# Substitutions at a nanobody's interface with a cupin domain

The starting design was a 125-residue nanobody that used all three CDR loops and part of its framework to sit against its target, an (S)-ureidoglycine aminohydrolase cupin domain-containing protein from Pseudomonadota. Every structure and binding outcome described here was computed rather than measured.

Target sequence: MTATMNPPLPSHAATERPRMKRMDSPTVTGFADPGPAATHRRLADLPDRVIEGDPRHETRIVHQSPVGRFLAGTWRSTPGRWRAFTGRDEVCVLTAGHVRLIAADGTARKFRAGDAFVIPDGFEGEWEVIEAATKHFVIRDTAPGEAP

Starting nanobody: QVQLQESGGGLVQAGGSLRLSCAASGRLESIFLMGWFRQAPGKEREFVATISWSTDRTYYTDSVKGRFTISRDNAKNTVYLQMNSLKPDDTAVYYCAARELPPDGGVPLIRKFYWGQGTQVTVSS

In silico complex, binder last:
């Protein structure tokens, strides 16, 4: 047994105890919490990205780090197929739909609602949304640099 | 494409105040973050303060907390940096920055910080 028990907190220390309701510390955020408006993107507006269809994306950031190198949120896409190259690690948890990831060597993986997967930095290939899909995502920007 | 125009820099005595402004124009639909970085001579550009464009959450580097305040005016697509209690160590070129939301989970993250041309802030002792 370690040699000492802590004494009761002194009266002065009671004013410094953490408060459950104070908002001077980061809080836990749920992905289903009410949040900011979604950002919409028509992928055809980016040059040379779309292979097939007219995929339309909706992204809602639930949490971000100070300069956006860490992001968590929700994403939705209509059907389509596009070229994908990453500068980030991304965890994806599909909550609806059916998708296919096609690697540069032609290897393909399919994922459906309830599946989770990681797209590592350096992935080159294609995304295909076969049935309109939604996901929770976590992104860590892996580009060189020190700012969070 | 996004264009950023800073204003409000200058020379000020230690302990003084300055307010920087950054007006954004162009295609702003995917911008989720704006803020300020700074670069002193011979040093790397460093994060100073940012504000989320959609939620108004603010972030500060430790050395400016309590002294600097970032805010925005959505109607003008403008962010401000109120700098109080300035120190000689705050001397730098201050750059407005804006960052695009990454395209989506399956499209490569294009790390696009858009940058202004910078405004000099000099704090004399």
């Amino acid at each position: 047994m370690t040699a000492t028990m802590n004494p009761p907190l002194p009266s002065h220390a009671a004013t410094e105890r953490p408060r459950m309701k104070r908002m001077d510390s980061p809080t836990v955020t749920g992905f289903a919490d009410p949040g900011p408006a979604a950002t919409h993107r028509r992928l055809a507006d980016l040059p040379d990205r779309v292979i097939e269809g007219d995929p339309r994306h909706e992204t809602r950031i639930v949490h971000q780090s100070p300069v956006g190198r860490f992001l968590a949120g929700t994403w939705r896409s209509t059907p389509g197929r596009w070229r994908a190259f990453t500068g980030r690690d991304e965890v994806c948890v599909l909550t609806a739909g059916h998708v296919r990831l096609i690697a540069a060597d032609g290897t393909a993986r399919k994922f459906r609602a309830g599946d989770a997967f990681v797209i590592p930095d350096g992935f080159e290939g294609e995304w295909e949304v076969i049935e309109a899909a939604t996901k929770h995502f976590v992104i860590r920007d892996t580009a060189p640099g020190e700012a969070p | 494409q996004v264009q950023l125009q800073e204003s409000g820099g200058g020379l000020v005595q230690a302990g003084g105040s300055l307010r920087l402004s950054c007006a954004a124009s162009g295609r702003l639909e995917s911008i989720f973050l704006m803020g300020w970085f700074r670069q002193a001579p011979g040093k790397e550009r460093e994060f100073v303060a940012t504000i989320s464009w959609s939620t108004d959450r603010t972030y500060y580097t430790d050395s400016v907390k309590g002294r600097f305040t970032i805010s925005r005016d959505n109607a003008k697509n403008t962010v401000y940096l109120q700098m109080n209690s300035l120190k000689p160590d705050d001397t730098a070129v201050y750059y407005c920055a804006a960052r695009e939301l990454p395209p989506d989970g399956g499209v490569p993250l294009i790390r696009k910080f858009y940058w202004g041309q910078g405004t000099q802030v000099t704090v004399s002792s």

Numbering runs sequentially along each chain, without an antibody scheme.

The target's Pro66–Val67 loop lay against binder Leu33, Phe37, Phe47, Thr50 and Tyr59. Binder Phe32 and Leu101 covered the neighbouring strand around target Ile61. CDR3 reached on toward target Trp75 and Phe85, while its Arg99 and Arg111 formed salt bridges with target Asp141. This design was the first reference, a role that passed to any mutant that bettered it.

## Y59V/L101E/L109N/F113L

Binder Tyr59 lay against target Gln64 and Pro66, and Leu101 against target Thr39, Thr59 and Ile61; Leu109 and Phe113 made little contact. Predicted binding was sharply reduced, and the mutant could not be placed reliably. Putting a carboxylate against Ile61 and removing the tyrosine ring were both plausible causes.

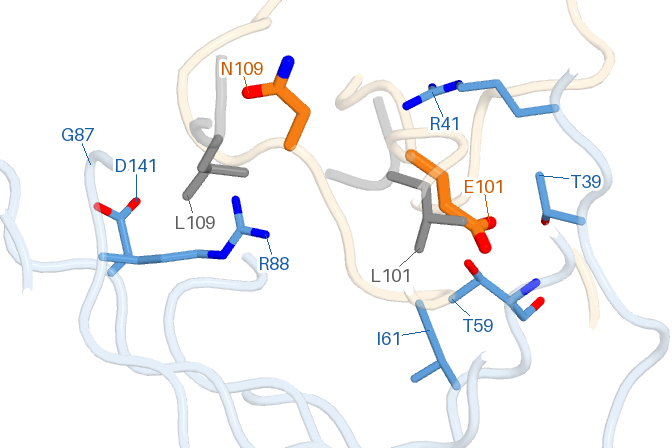
L101E and L109N laid onto the earlier pose near target Thr39, Ile61 and Arg88, with old side chains gray, new ones orange and target residues blue. Each close-up shows one of several predicted models, with close polar atoms joined by dashes; some don't hold up in repeat predictions, and the text doesn't count them.

## T55I/P103Y/V107G/L109S

Binder Thr55 touched target Pro36, and Pro103 touched target Arg41 and Leu46; Val107 grazed the surface and Leu109 had no lasting partner. Predicted binding improved, and this mutant became the reference. Ile55 additionally reached target Ile61 and Gln64, and Tyr103 met target Trp75, while Gly107 and Ser109 stayed peripheral. Added nonpolar packing probably helped, though no substitution could be credited alone.

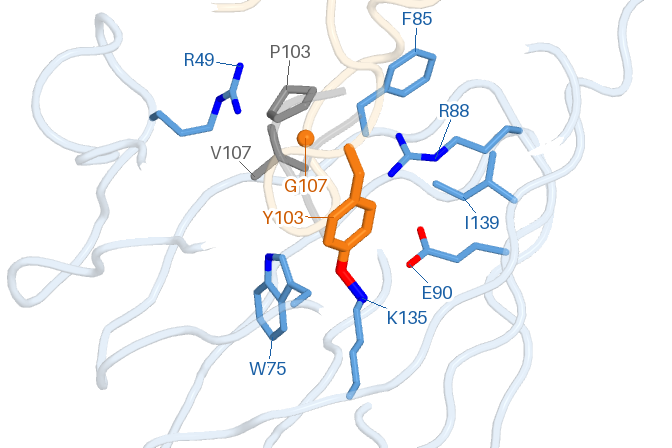
P103Y and V107G with target Trp75, Phe85 and Arg88.

## K112P

Binder Lys112, in CDR3, had no consistent contact with the target. Proline left predicted binding essentially unchanged, so the lysine stayed. The pose shifted, but proline found no partner either, suggesting that this side chain contributed little.

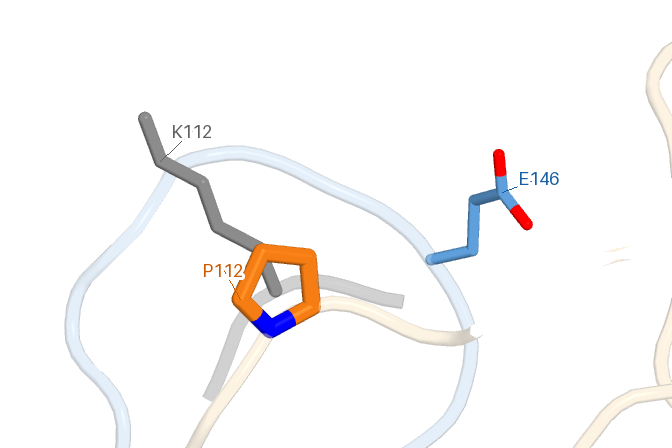
K112P with target Glu146.

## F32I/I55V/Y59F/F113L

Binder Phe32, Ile55 and Tyr59 all leaned on target Gln64, and Phe113 brushed target Val67. Predicted binding held about level, and the reference was kept. Ile32 retained only target Leu71, whereas Val55 ran along target Ile61 to Gln64. Phe59 kept target Pro66 but lost the tyrosine's hydrogen bond to the Gln64 backbone. New hydrogen bonds from binder Ser30 and Ser54 may have offset the losses.

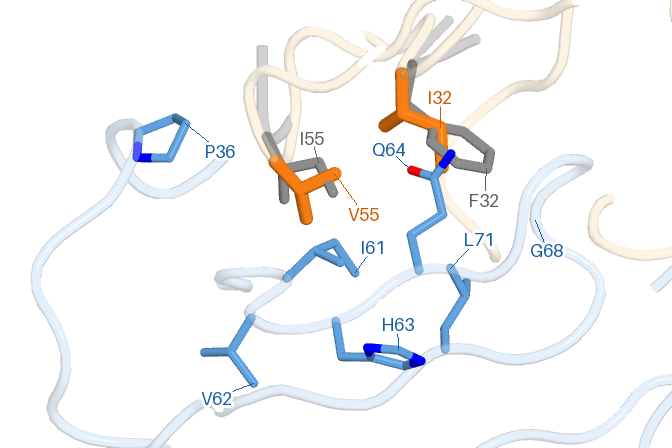
I55V and F32I with target Ile61, Gln64 and Leu71.

## I55S/L101F/Y103L/P108A

Binder Ile55 and Leu101 shared target Ile61, while Tyr103 and Pro108 rested on target Trp75 and Phe85, respectively. Together the substitutions reduced predicted binding. Ser55 and Ala108 made only glancing contacts, Phe101 stayed on target Ile61, and Leu103 moved to target Arg41 and Leu46. Packing lost by the shortened side chains may have outweighed the gains.

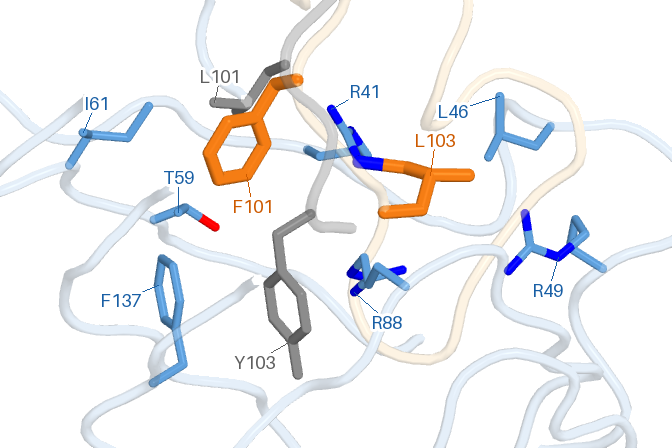
Y103L and L101F with target Arg41, Leu46, Thr59 and Ile61.

## L33R/S54D/Y59W/P108L

The four original binder residues each met a nonpolar target side chain: Val67, Ile61, Pro66 and Phe85, in that order. A large reduction in predicted binding followed, with no dependable pose. Charges beside Val67 and Ile61 would be costly to bury, although the bulkier tryptophan and leucine could also have interfered.

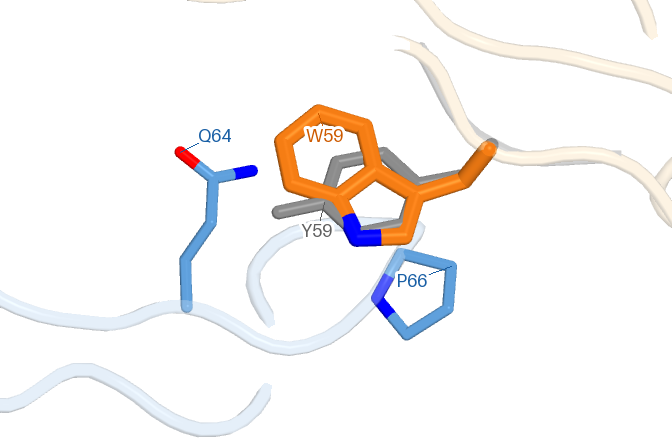
Y59W laid onto the earlier pose beside target Gln64 and Pro66.

## P108I

Binder Pro108, which rested on target Phe85, was now replaced alone. Isoleucine reduced predicted binding. It only skimmed target Phe85 and Arg88, suggesting that a larger, branched side chain fitted this stretch of CDR3 poorly despite being hydrophobic.

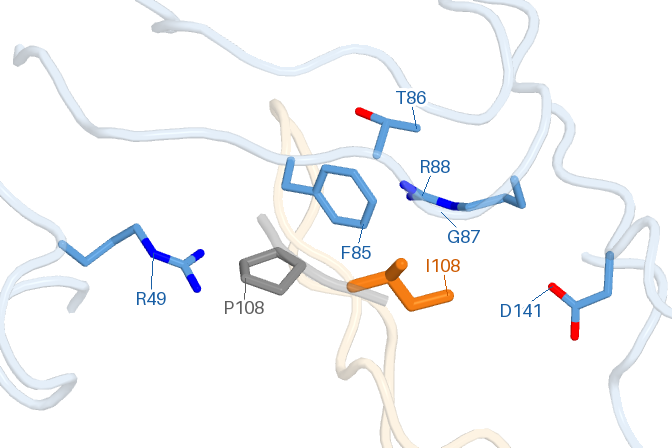
P108I with target Phe85 and Arg88.

## Y59V/P102E/G106T/R111H

Binder Tyr59 held target Gln64 and Pro66, and Pro102 covered target Leu71; Gly106 and Arg111 lay loosely near target Arg88. Predicted binding was greatly reduced. In a shifted pose, Val59 kept only Pro66, and Glu102 and His111 had no stable partners. Thr106 reached target Ala84, Trp127 and Lys135, apparently too little to compensate.

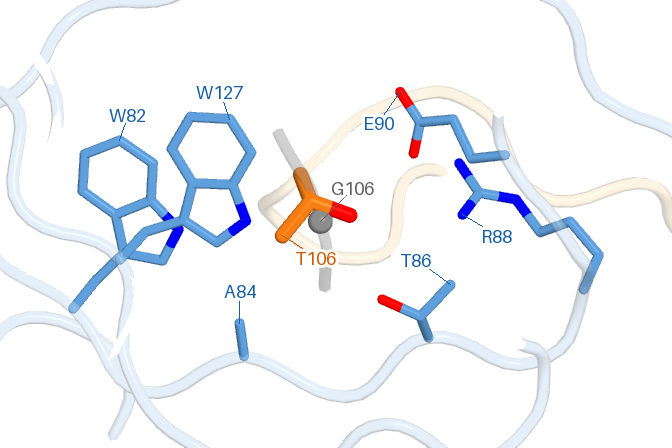
G106T with target Trp82, Ala84 and Trp127.

## S52I/Y103F/P108L/F113Y

Binder Ser52 hydrogen-bonded to target Gln64, Tyr103 and Pro108 met target Trp75 and Phe85, and Phe113 was marginal. This combination strongly reduced predicted binding and gave no trustworthy placement. Isoleucine could not supply the serine's side-chain hydrogen bond, and Leu108 may have fitted as poorly as Ile108, but the cause remained unresolved.

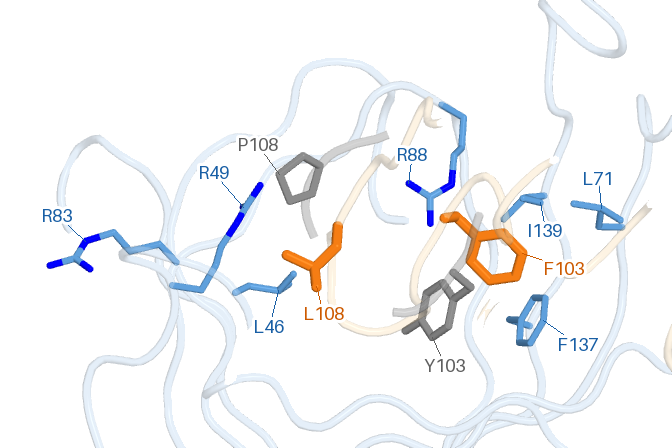
Y103F and P108L with target Leu46, Arg49 and Arg88.

## G106R

Binder Gly106 hovered at the target loop around Phe85. With arginine there, predicted binding was about the same, and glycine was retained. Arg106 made a main-chain hydrogen bond with Phe85 and lay against target Arg49, where repulsion between positive charges may have cancelled the benefit.

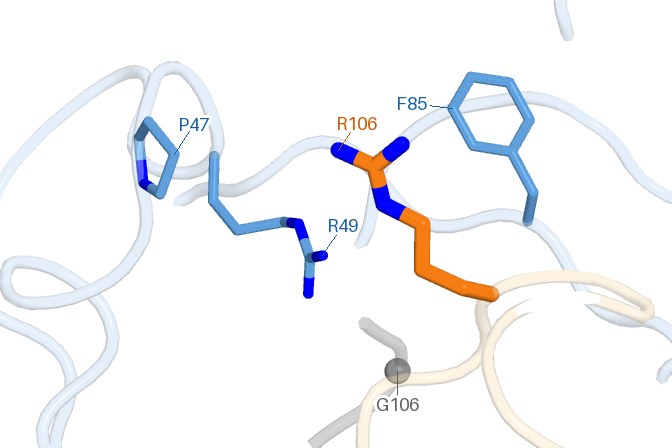
G106R with target Pro47, Arg49 and Phe85, the old binder laid onto the new pose.

## P108S

Serine next replaced binder Pro108, the neighbour of target Phe85. Predicted binding hardly moved, and the substitution was not adopted. Ser108 preserved the contact, and binder Arg111 regained its salt bridge to target Asp141. Set beside P108I, this suggested that compactness mattered more here than hydrophobicity.

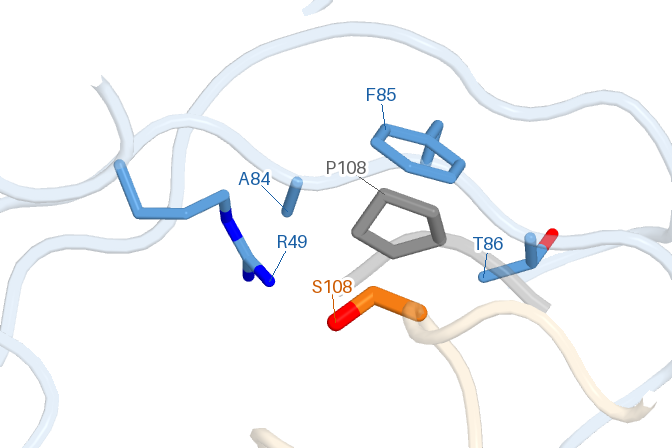
P108S with target Ala84, Phe85 and Thr86.

## D104E

Binder Asp104 made only faint contact with target Arg49, His57, Trp75 and Arg88. Lengthening it by one methylene improved predicted binding, making this mutant the reference.

Glu104 settled among target Trp75, Trp82 and Trp127, hydrogen-bonded with the latter two, and formed salt bridges with target Arg88 and Lys135. The extra reach probably let the aliphatic stem meet the rings while the carboxylate found the positive charges, outweighing the nearby target Glu90. As the pose adjusted, binder Ser30 and Glu100 engaged target Arg41, and binder Phe32 returned to target Ile61.

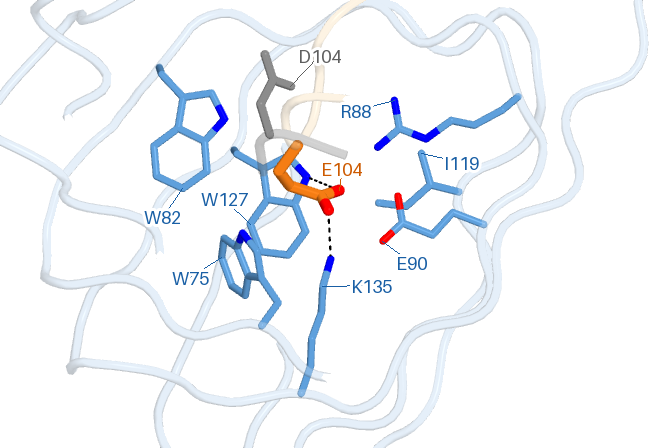
D104E with target Trp75, Trp82, Arg88, Glu90, Trp127 and Lys135.

## F32Y/T50V/P102R/R111M

Binder Phe32 and Pro102 shared target Leu71, Thr50 hydrogen-bonded to the target Pro66 backbone, and Arg111 now paired with target Asp121. Predicted binding showed no clear change, and the reference stood. Tyr32 bonded to the target Gly68 backbone, Val50 grazed Pro66, and Arg102 and Met111 were disengaged. The contacts did not explain this tolerance, and the mutant took a different pose.

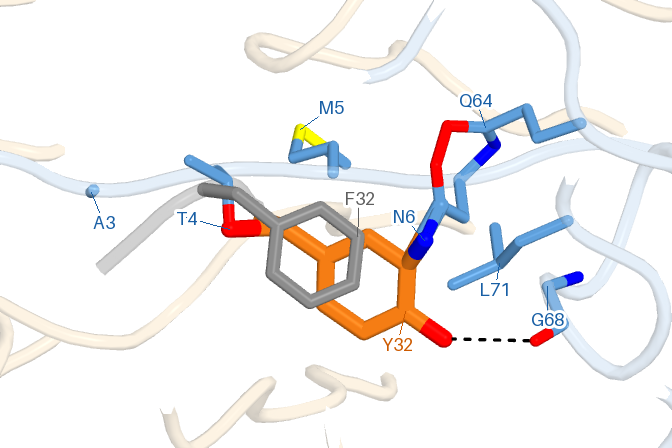
F32Y with target Gln64, Gly68, Leu71 and Ala3 to Asn6.

## S30N

Binder Ser30 was hydrogen-bonded to target Arg41. Asparagine left predicted binding effectively unchanged and was not carried forward. Asn30 merely brushed target Thr39 and Arg41, and binder Glu100 lost its salt bridge to Arg41, so these polar links probably added little.

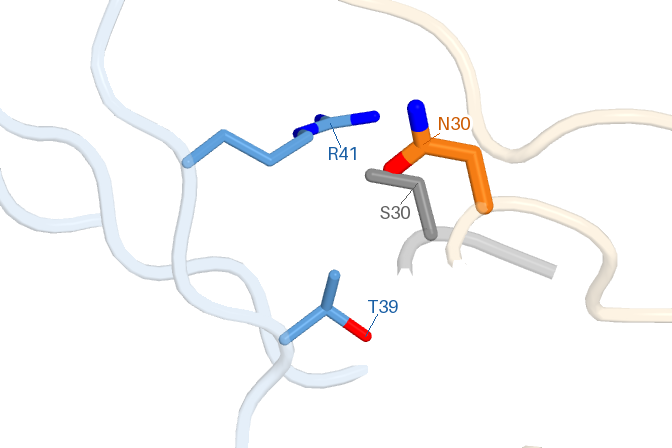
S30N with target Thr39 and Arg41.

## P102W/E104W/G105E/G106V

Binder Pro102 touched target Arg41 and Leu71, Glu104 occupied the tryptophan pocket, and Gly105 bonded to the target Phe85 backbone, with Gly106 loosely alongside. The result was reduced predicted binding. In a different pose, Trp104 lay outside the pocket against target Arg41, Asp45 and Leu46, while Trp102 and Glu105 made little contact. Val106 met target Trp82 and Trp127 but could not replace the salt bridges, a possible reason for the loss.

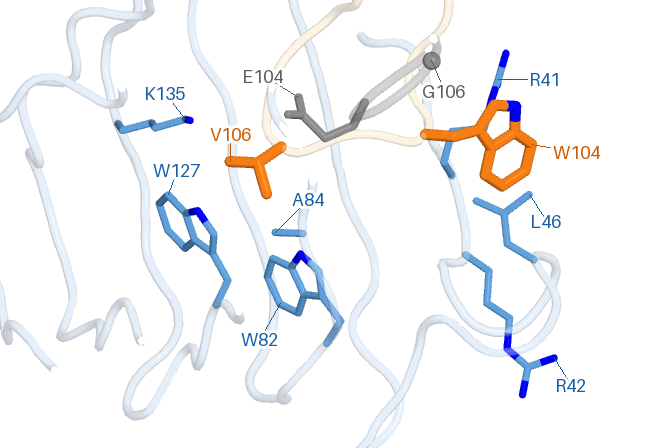
E104W and G106V with target Arg41, Leu46, Trp82 and Trp127, the old binder laid onto the new pose.

## S52D/Y59V/P102L/R111L

Binder Ser52 and Tyr59 hydrogen-bonded to target Gln64, Pro102 covered target Leu71, and Arg111 held target Gly87 and Asp121. Predicted binding was severely reduced, and no convincing pose emerged. Since positions 102 and 111 had once tolerated replacement together, disruption around Gln64 seemed the likelier cause.

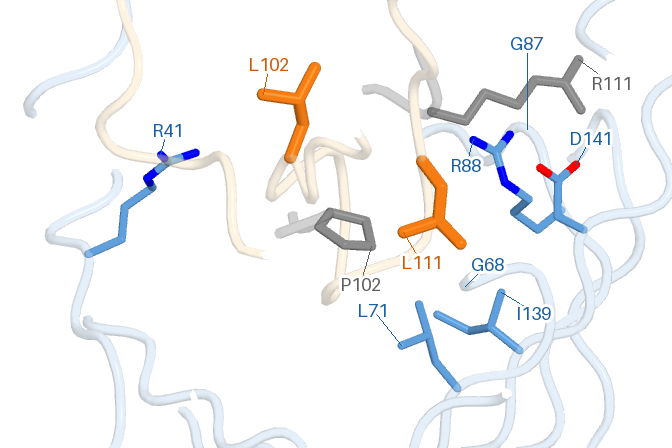
R111L and P102L with target Arg41, Leu71 and Gly87.

## Y59T

Binder Tyr59, spanning target Gln64 and Pro66, was changed on its own. Threonine reduced predicted binding. It still touched Pro66 but lost Gln64, and binder Phe113 came off target Val67. Phenylalanine had also lost Gln64 yet was tolerated, albeit with other substitutions, so the ring may have mattered more than the hydrogen bond.

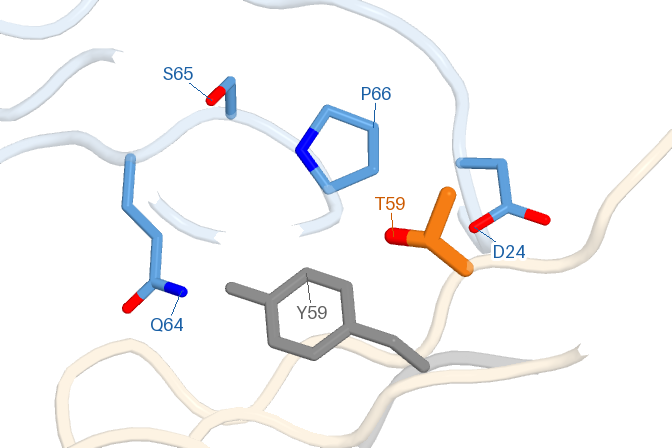
Y59T with target Gln64, Ser65 and Pro66.

## The best design and what the predictions favored

The best design was T55I/P103Y/D104E/V107G/L109S, with improved predicted binding over the start and a confidently modelled interface.

Final nanobody: QVQLQESGGGLVQAGGSLRLSCAASGRLESIFLMGWFRQAPGKEREFVATISWSIDRTYYTDSVKGRFTISRDNAKNTVYLQMNSLKPDDTAVYYCAARELPYEGGGPSIRKFYWGQGTQVTVSS

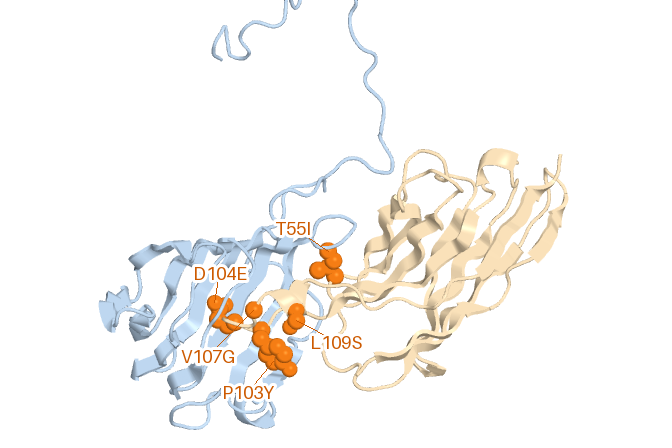
The whole final complex, with the target pale blue, the binder pale orange and side chains that differ from the start as orange spheres.

The predictions favored a binder that held two regions. Around target Ile61 to Leu71, the best design offered a largely nonpolar face of Phe32, Leu33, Phe37, Phe47, Ile55 and Leu101, edged by hydrogen bonds from Thr50, Ser52 and Arg99. Binder position 59 did best with tyrosine, or possibly phenylalanine. At the target's tryptophan pocket, the clearest preference was for glutamate at binder position 104, long enough to reach target Arg88 and Lys135. Beside it, binder Tyr103 ended up against target Arg41, Leu43 and Leu46, and binder Gly105 and Gly107 paired with the target Phe85 backbone.

The predictions argued against small branched residues at binder position 59 and bulky ones at 108, where proline or serine sufficed. On the weaker evidence of combined substitutions, they also favored keeping bulk out of the Glu104 turn and charges away from binder positions 33, 54 and 101, which faced target Val67 and Ile61.